Side-chain changes in a minibinder against a Geoglobus protein

The starting design is a 63-residue minibinder that lays two helices across the strands of its target, a putative regulatory, ligand-binding protein from Geoglobus. All structures and binding effects here are model predictions, and experiments might show otherwise.

Target sequence: MVRFIGMEGIGTKYELETASGDKIAVIFLLNKRVQLYIQEKSCGKPCSVELTDSEAKRLATVLSGAPVEKEKESIEVDFMGIPDLTVAMHTYTVGKNLAGKTIEELAIRKRTGVNIVAVSRKGHTIISPPPHFIFEEGDMIVVIGDKDQIKKFEEEILGI

Starting design: GEEEEERAEALLQIMIRTLEILAEQYGNPRVVTEAFFHLKPLLSESKYEKGFEAREEILKRIQ

In silico complex, binder last:
């Protein structure tokens, strides 16, 4: 779980506690520098580093699971926007089971509630693909939905 | 180069579409704002201004 905290005159702080009880904090400073703090449960003193804006973006890309290579371009981001709502953004690679089928034919939104945000094919991205868009093996799709919707999409559409 | 710019623009457009979907489905500015800040680190610095502008425009649709 990530918590957002505004700090006047300093910047914005995000905090999370891991399942094992460790704590991580990220502070976005007003000068565009980013401080990262890590405190392991068994350690008395947190470690910290300061990142440039570019370094923070690279780290975020890696942490979010966003790919750095064509075949590993995946984004898995969970965010806790409001109470009782967990929204996730996931990427998937289209396999043979979806190849040749359309978004409309699969009735993805109706069956699962999941929205397809984009499809990437051979390095080119189509935002909001139309219902008649035909999947090809190797397509990377970006979807968004809550945890239940994502799970239903994986099970009923992707079969995983 | 141009490959880096194409990727940067694609990520911006993915963020914008995500915020639009969340605004339409939930009608809640907090959801849009939380999503924006979770997705902002994926943007290149050159896209930050456009990202903030898009967030403001989408928030106006809710209000």

On the binder's first helix, Ile14, Thr18, Ile21, Leu22 and Tyr26 cover a largely nonpolar target surface that includes Val87, Met89, Ala118, Val142 and Ile144. Binder Arg7 and Arg17 add polar links to target Glu73 and Ser128, respectively. The second helix lies alongside, over target Ile75, Phe79 and Ile82. Each step alters the incumbent, the best design so far, and is compared with it.

Step 1. R7E reverses the charge of binder Arg7, which forms a salt bridge with target Glu73. The variant ranks better and becomes the incumbent. Glu7 has no lasting partner on the target, so the contacts do not explain the gain, though this salt bridge appears dispensable.

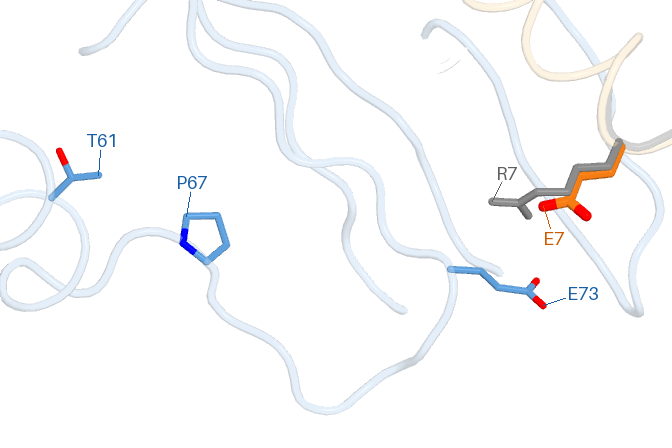
R7E beside target Thr61, Pro67 and Glu73, with the old side chain in gray, the new one in orange and target residues in blue. Only one of the repeated predictions is pictured each time, with dashes for its possible hydrogen bonds; the text counts only contacts that most of the models share.

Step 2. R30A and L39R alter the second helix, where Arg30 grazes target Pro83 and Leu39 rests against target Val77, Phe79 and Met89. The pair ranks far worse and is dropped. No reliable binding position emerges. A charge forced into a nonpolar patch is a plausible cause, but the two changes are not separated.

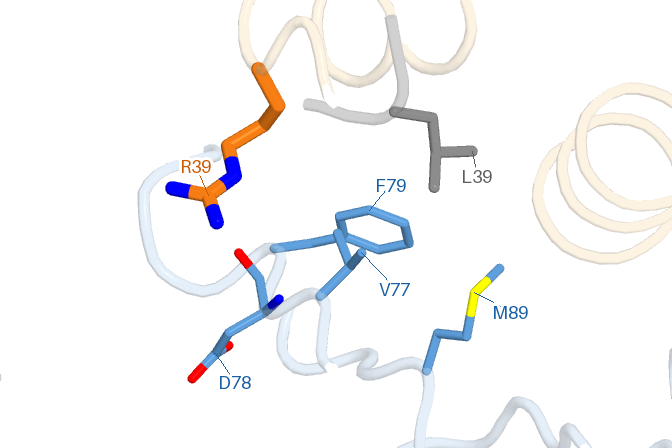
L39R, overlaid on the earlier design's pose, near target Val77, Phe79 and Met89.

Step 3. Y26K replaces a ring lying on target Leu85 and Val87, and E34L replaces a glutamate lying on target Ile82. Together they are predicted to destabilize the complex, and the incumbent stays. Neither new side chain keeps a steady hold on the target. Lysine probably covers the two nonpolar residues poorly, although E34L may share the blame.

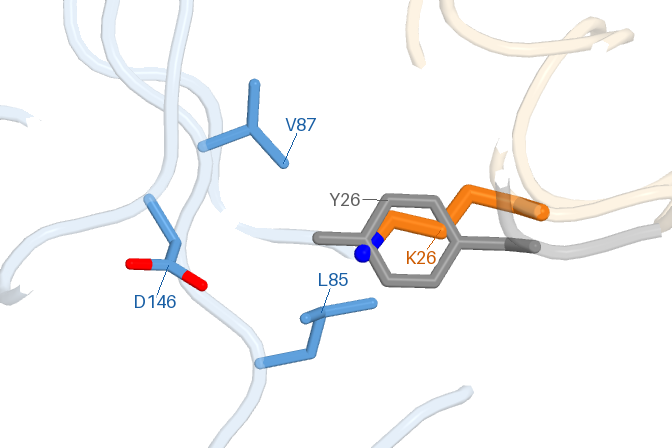
Y26K with target Leu85, Val87 and Asp146.

Step 4. Q25R and Y26F change neighbors on the first helix: Gln25 lightly brushes target Arg109, Gly113 and Asn115, while Tyr26 covers target Leu85 and Val87. This variant ranks worse and is set aside. Phe26 keeps the ring's contacts, and Arg25 hydrogen-bonds to the target's Gly113 backbone, Asn115 and Gln149, but also sits near the positive Arg109. Repulsion there, or the missing tyrosine hydroxyl, may outweigh the added bonds.

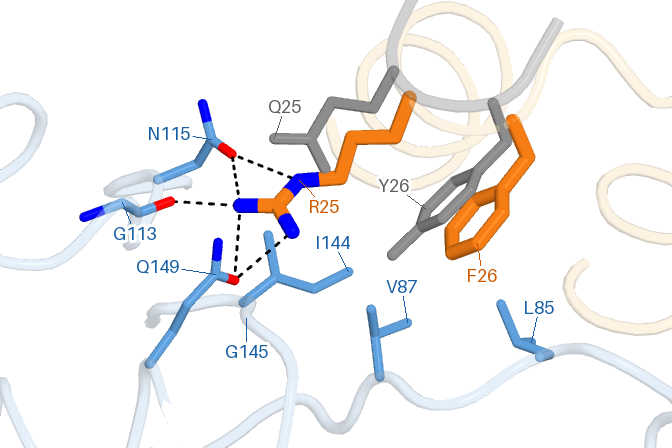
Q25R and Y26F among target Leu85, Val87, Gly113, Asn115 and Gln149.

Step 5. I14A shortens a side chain nestled among target Met89, Val117, Ala118 and Val142, while L39D puts an acid where leucine meets target Val77, Phe79 and Met89. The result ranks far worse, and neither change is kept. The binder cannot be placed with confidence. Lost nonpolar bulk and the cost of burying a charge could both contribute.

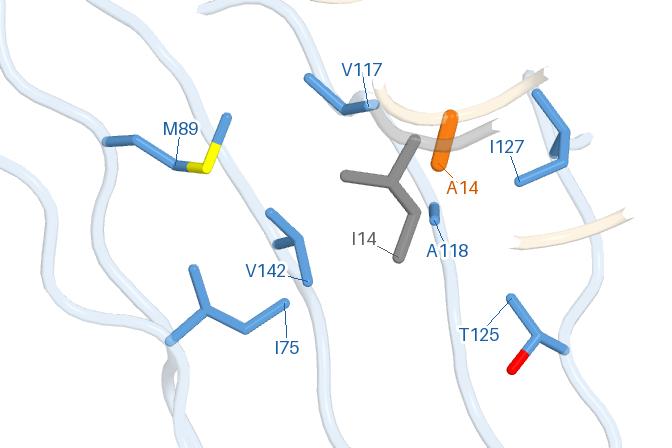
I14A, overlaid on the earlier design's pose, with target Met89, Val117, Ala118 and Val142.

Step 6. A10L enlarges an alanine that sits against target Thr125, and L22N swaps in an amide for the leucine touching target Phe79, Val87 and Ile144. A large destabilization is predicted, so the incumbent stands. The bound arrangement is uncertain. Leu10 may crowd its site, or polar Asn22 may be ill suited to its oily surroundings.

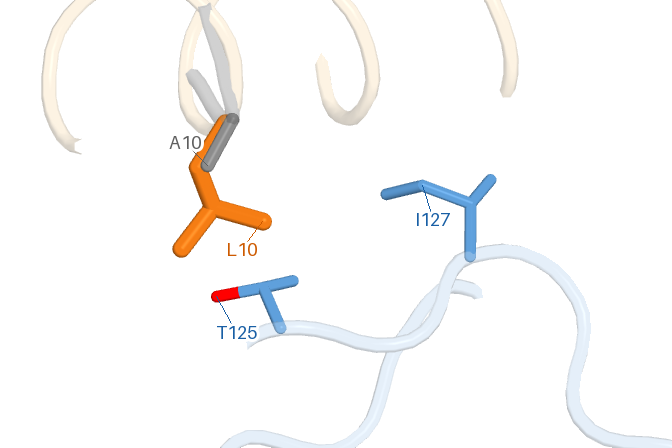
A10L, overlaid on the earlier design's pose, next to target Thr125 and Ile127.

Step 7. I14M and L22I exchange one nonpolar side chain for another at two sites, Ile14 in the target's Met89 and Val142 cluster and Leu22 on target Phe79, Val87 and Ile144. The design ranks far worse and is discarded. It finds no convincing fit. Shape probably matters at one or both sites, since methionine is longer and more flexible, and isoleucine branches closer to the backbone than leucine.

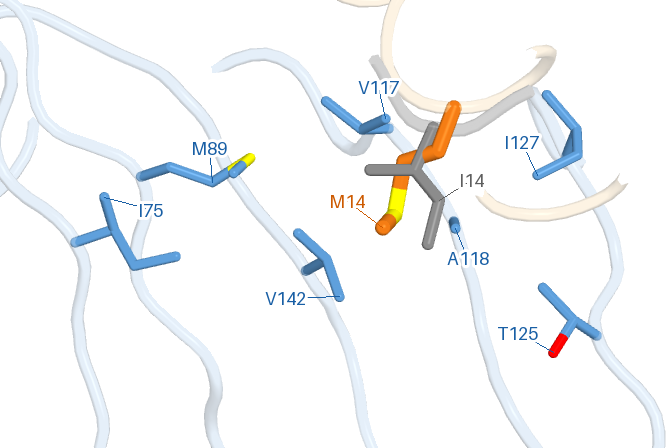
I14M surrounded by target Met89, Val117, Ala118 and Val142.

Step 8. I14L moves a branch within that same target cluster, and I21V trims a carbon from the isoleucine against target Asn115 and Ile144. These changes are predicted to destabilize the complex greatly and are not carried forward. No dependable pose results. The first helix may need a close fit, though either change could be responsible.

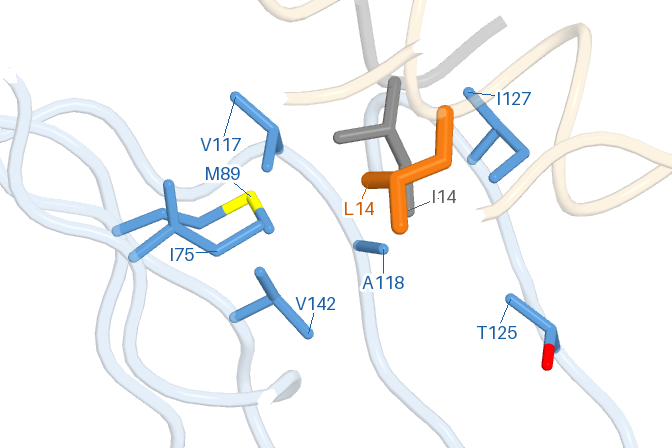
I14L facing target Met89, Val117, Ala118 and Val142.

Step 9. R17A removes an arginine that lies along target Val117 and Ile127 and hydrogen-bonds to Ser128; I21E adds a charge where isoleucine meets target Asn115 and Ile144. Ranking far worse, the pair is rejected. The binder's placement is unresolved. Alanine cannot supply arginine's reach or hydrogen bond, and glutamate is likely a poor neighbor for target Ile144.

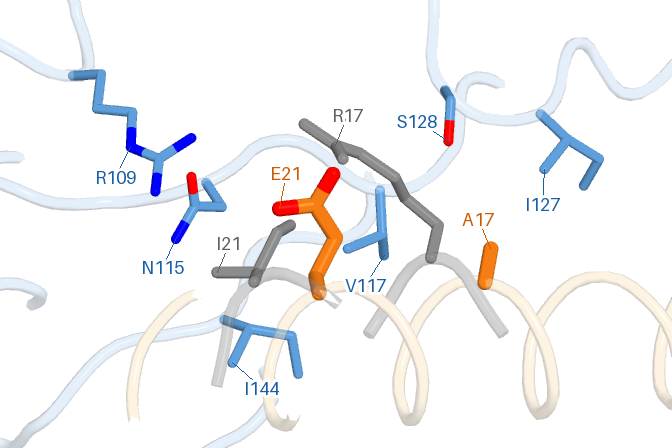
R17A and I21E with target Asn115, Val117, Ile127, Ser128 and Ile144.

Step 10. Y26L alone replaces the tyrosine over target Leu85 and Val87. It ranks worse, and Tyr26 stays. The pose is too uncertain for contacts to be read. Alongside the lysine and phenylalanine variants, this suggests that nonpolar character alone is insufficient, and that the ring, perhaps with its hydroxyl, suits the site.

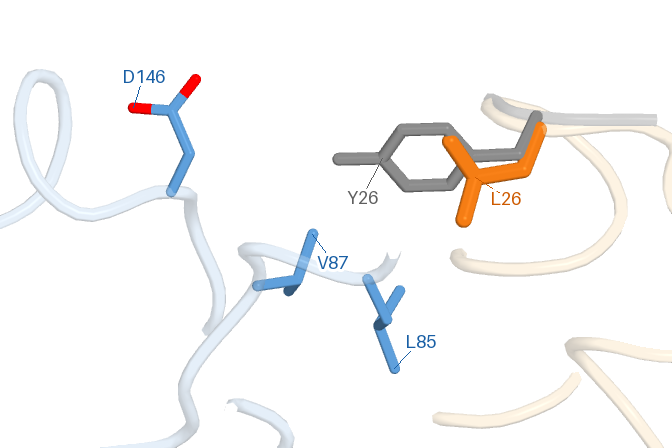
Y26L beside target Leu85, Val87 and Asp146.

Step 11. T18A shrinks a threonine resting on target Met89, and F37E replaces a second-helix phenylalanine with no regular target partner. The pair is predicted to stabilize the complex, and both changes enter the incumbent. Ala18 only skims target Met89, Val117 and Ile144, while Glu37 stays unengaged. Alanine may favor the helix and spare a hydroxyl from burial, and glutamate may suit an exposed site, but neither can be credited alone.

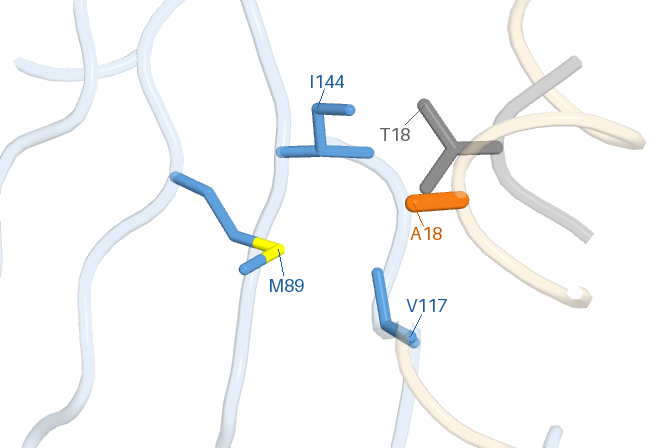
T18A opposite target Met89, Val117 and Ile144.

Step 12. I14S and L22G cut back Ile14, now against target Met89, Val117 and Ala118, and Leu22, now against target Val87 and Ile144. The variant ranks far worse than the incumbent, which is retained. No well-defined complex is found. Both changes remove nonpolar surface, the likely cause, and glycine may also loosen the helix.

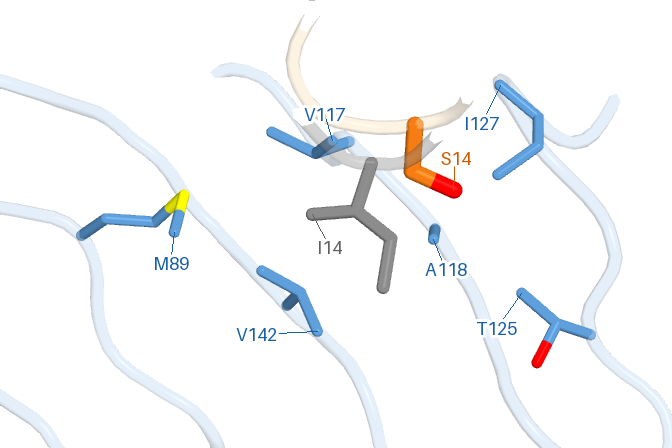
I14S, overlaid on the earlier design's pose, near target Met89, Val117 and Ala118.

Step 13. L39F and L42H bring rings to the second helix, where Leu39 now only just reaches target Ile75 and Met89, and Leu42 leans on Ile75. This design ranks better and takes over as incumbent. Both Phe39 and His42 press against target Ile75. Broader side chains may fill this part of the interface more fully, though their separate contributions are unknown.

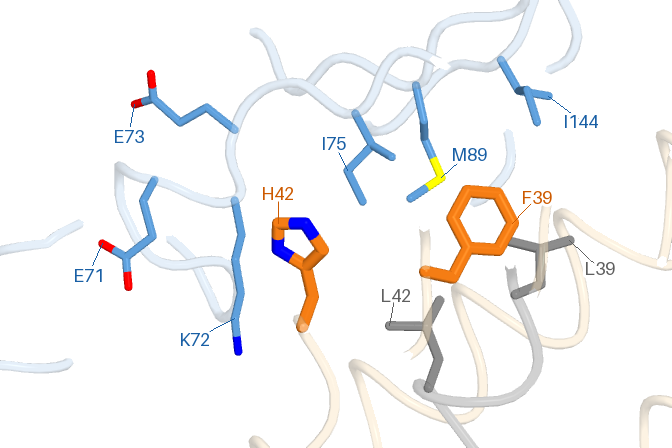
L39F and L42H with target Glu73, Ile75 and Met89.

Step 14. L11R changes a first-helix leucine in marginal contact with target Lys72. The ranking is essentially unchanged, so the incumbent keeps Leu11. Arg11 forms a salt bridge with target Glu73, whose benefit may be offset by the cost of shedding water and restraining a flexible side chain.

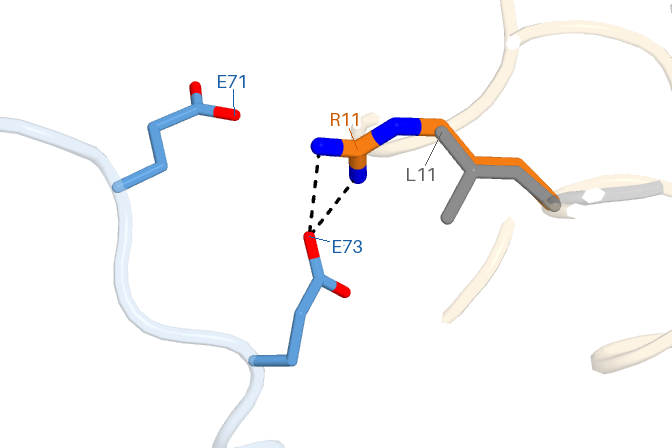
L11R near target Glu71 and Glu73, with the old binder overlaid on the new pose.

Step 15. L11E puts an acid in place of that leucine by target Lys72, and L22M lengthens the side chain on target Val87 and Ile144. The combination ranks worse and is dropped. Glu11 finds no steady partner, Met22 keeps both of leucine's, and binder Ile14 loses a contact with target Thr125. Methionine may shift the helix a little, or Glu11 may be disfavored near target Glu73.

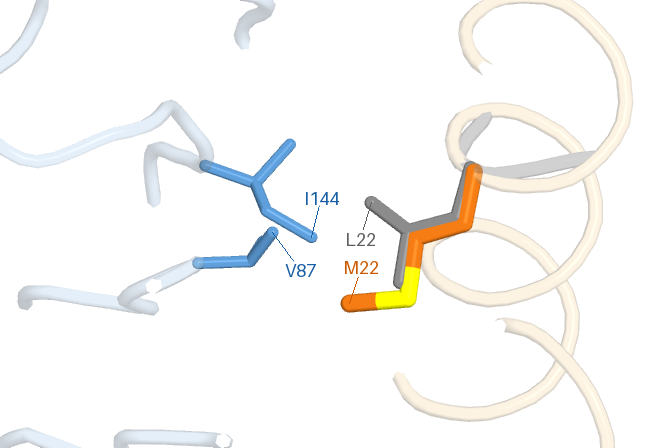
L22M against target Val87 and Ile144.

Step 16. E6R replaces a glutamate that now has no persistent target contact, and L11R again replaces the leucine grazing target Lys72. The pair is predicted to stabilize the complex and is kept. Arg6 hydrogen-bonds to the backbone of target Gly123, and Arg11 pairs with target Glu73. Since L11R alone makes little difference to the same incumbent, the gain probably comes from Arg6, by itself or together with Arg11.

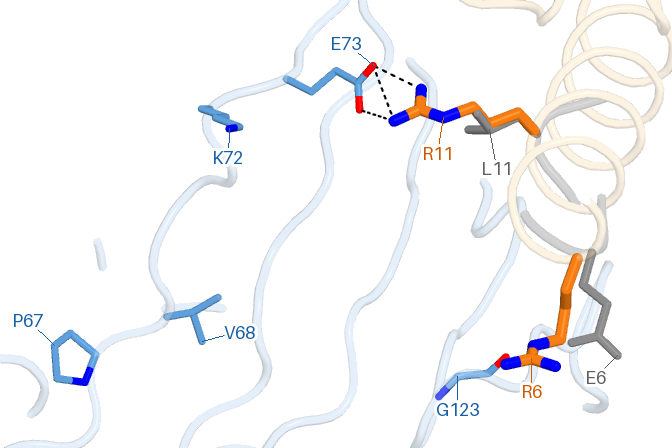
E6R and L11R with target Lys72, Glu73 and Gly123.

The best design overall is this last incumbent, carrying E6R, R7E, L11R, T18A, F37E, L39F and L42H. It ranks far better than the start, and its interface is predicted with confidence.

Final design: GEEEEREAEARLQIMIRALEILAEQYGNPRVVTEAFEHFKPHLSESKYEKGFEAREEILKRIQ

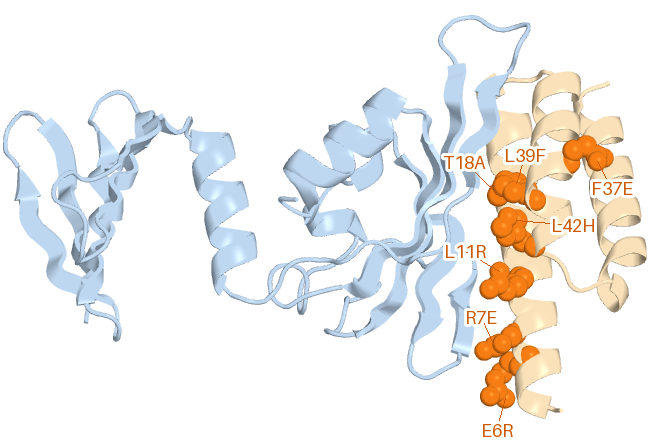
The whole final complex, with the target in pale blue, the binder in pale orange and side chains that differ from the start as orange spheres.

For this target, the predictions favor a closely fitted nonpolar stripe on the binder's first helix: Ile14 against target Met89, Val117, Ala118, Thr125 and Val142, Ile21 and Leu22 around target Ile144, and Tyr26 over target Leu85 and Val87. Binder Arg17 borders it, covering target Val117 and Ile127 and bonding to Ser128. Every variant that alters these positions ranks worse, although only Tyr26 is changed alone.

Around that core, the favored design has a small residue at binder position 18, glutamate at 7 and 37, and rings at 39 and 42 over target Ile75. Arginine at 6 reaches the target's Gly123 backbone, while the salt bridge from 11 adds little by itself. The predictions argue against shrinking or reshaping the core side chains, placing charged or strongly polar groups at binder positions 14, 21, 22 or 39, and assuming that an extra hydrogen bond or salt bridge must help.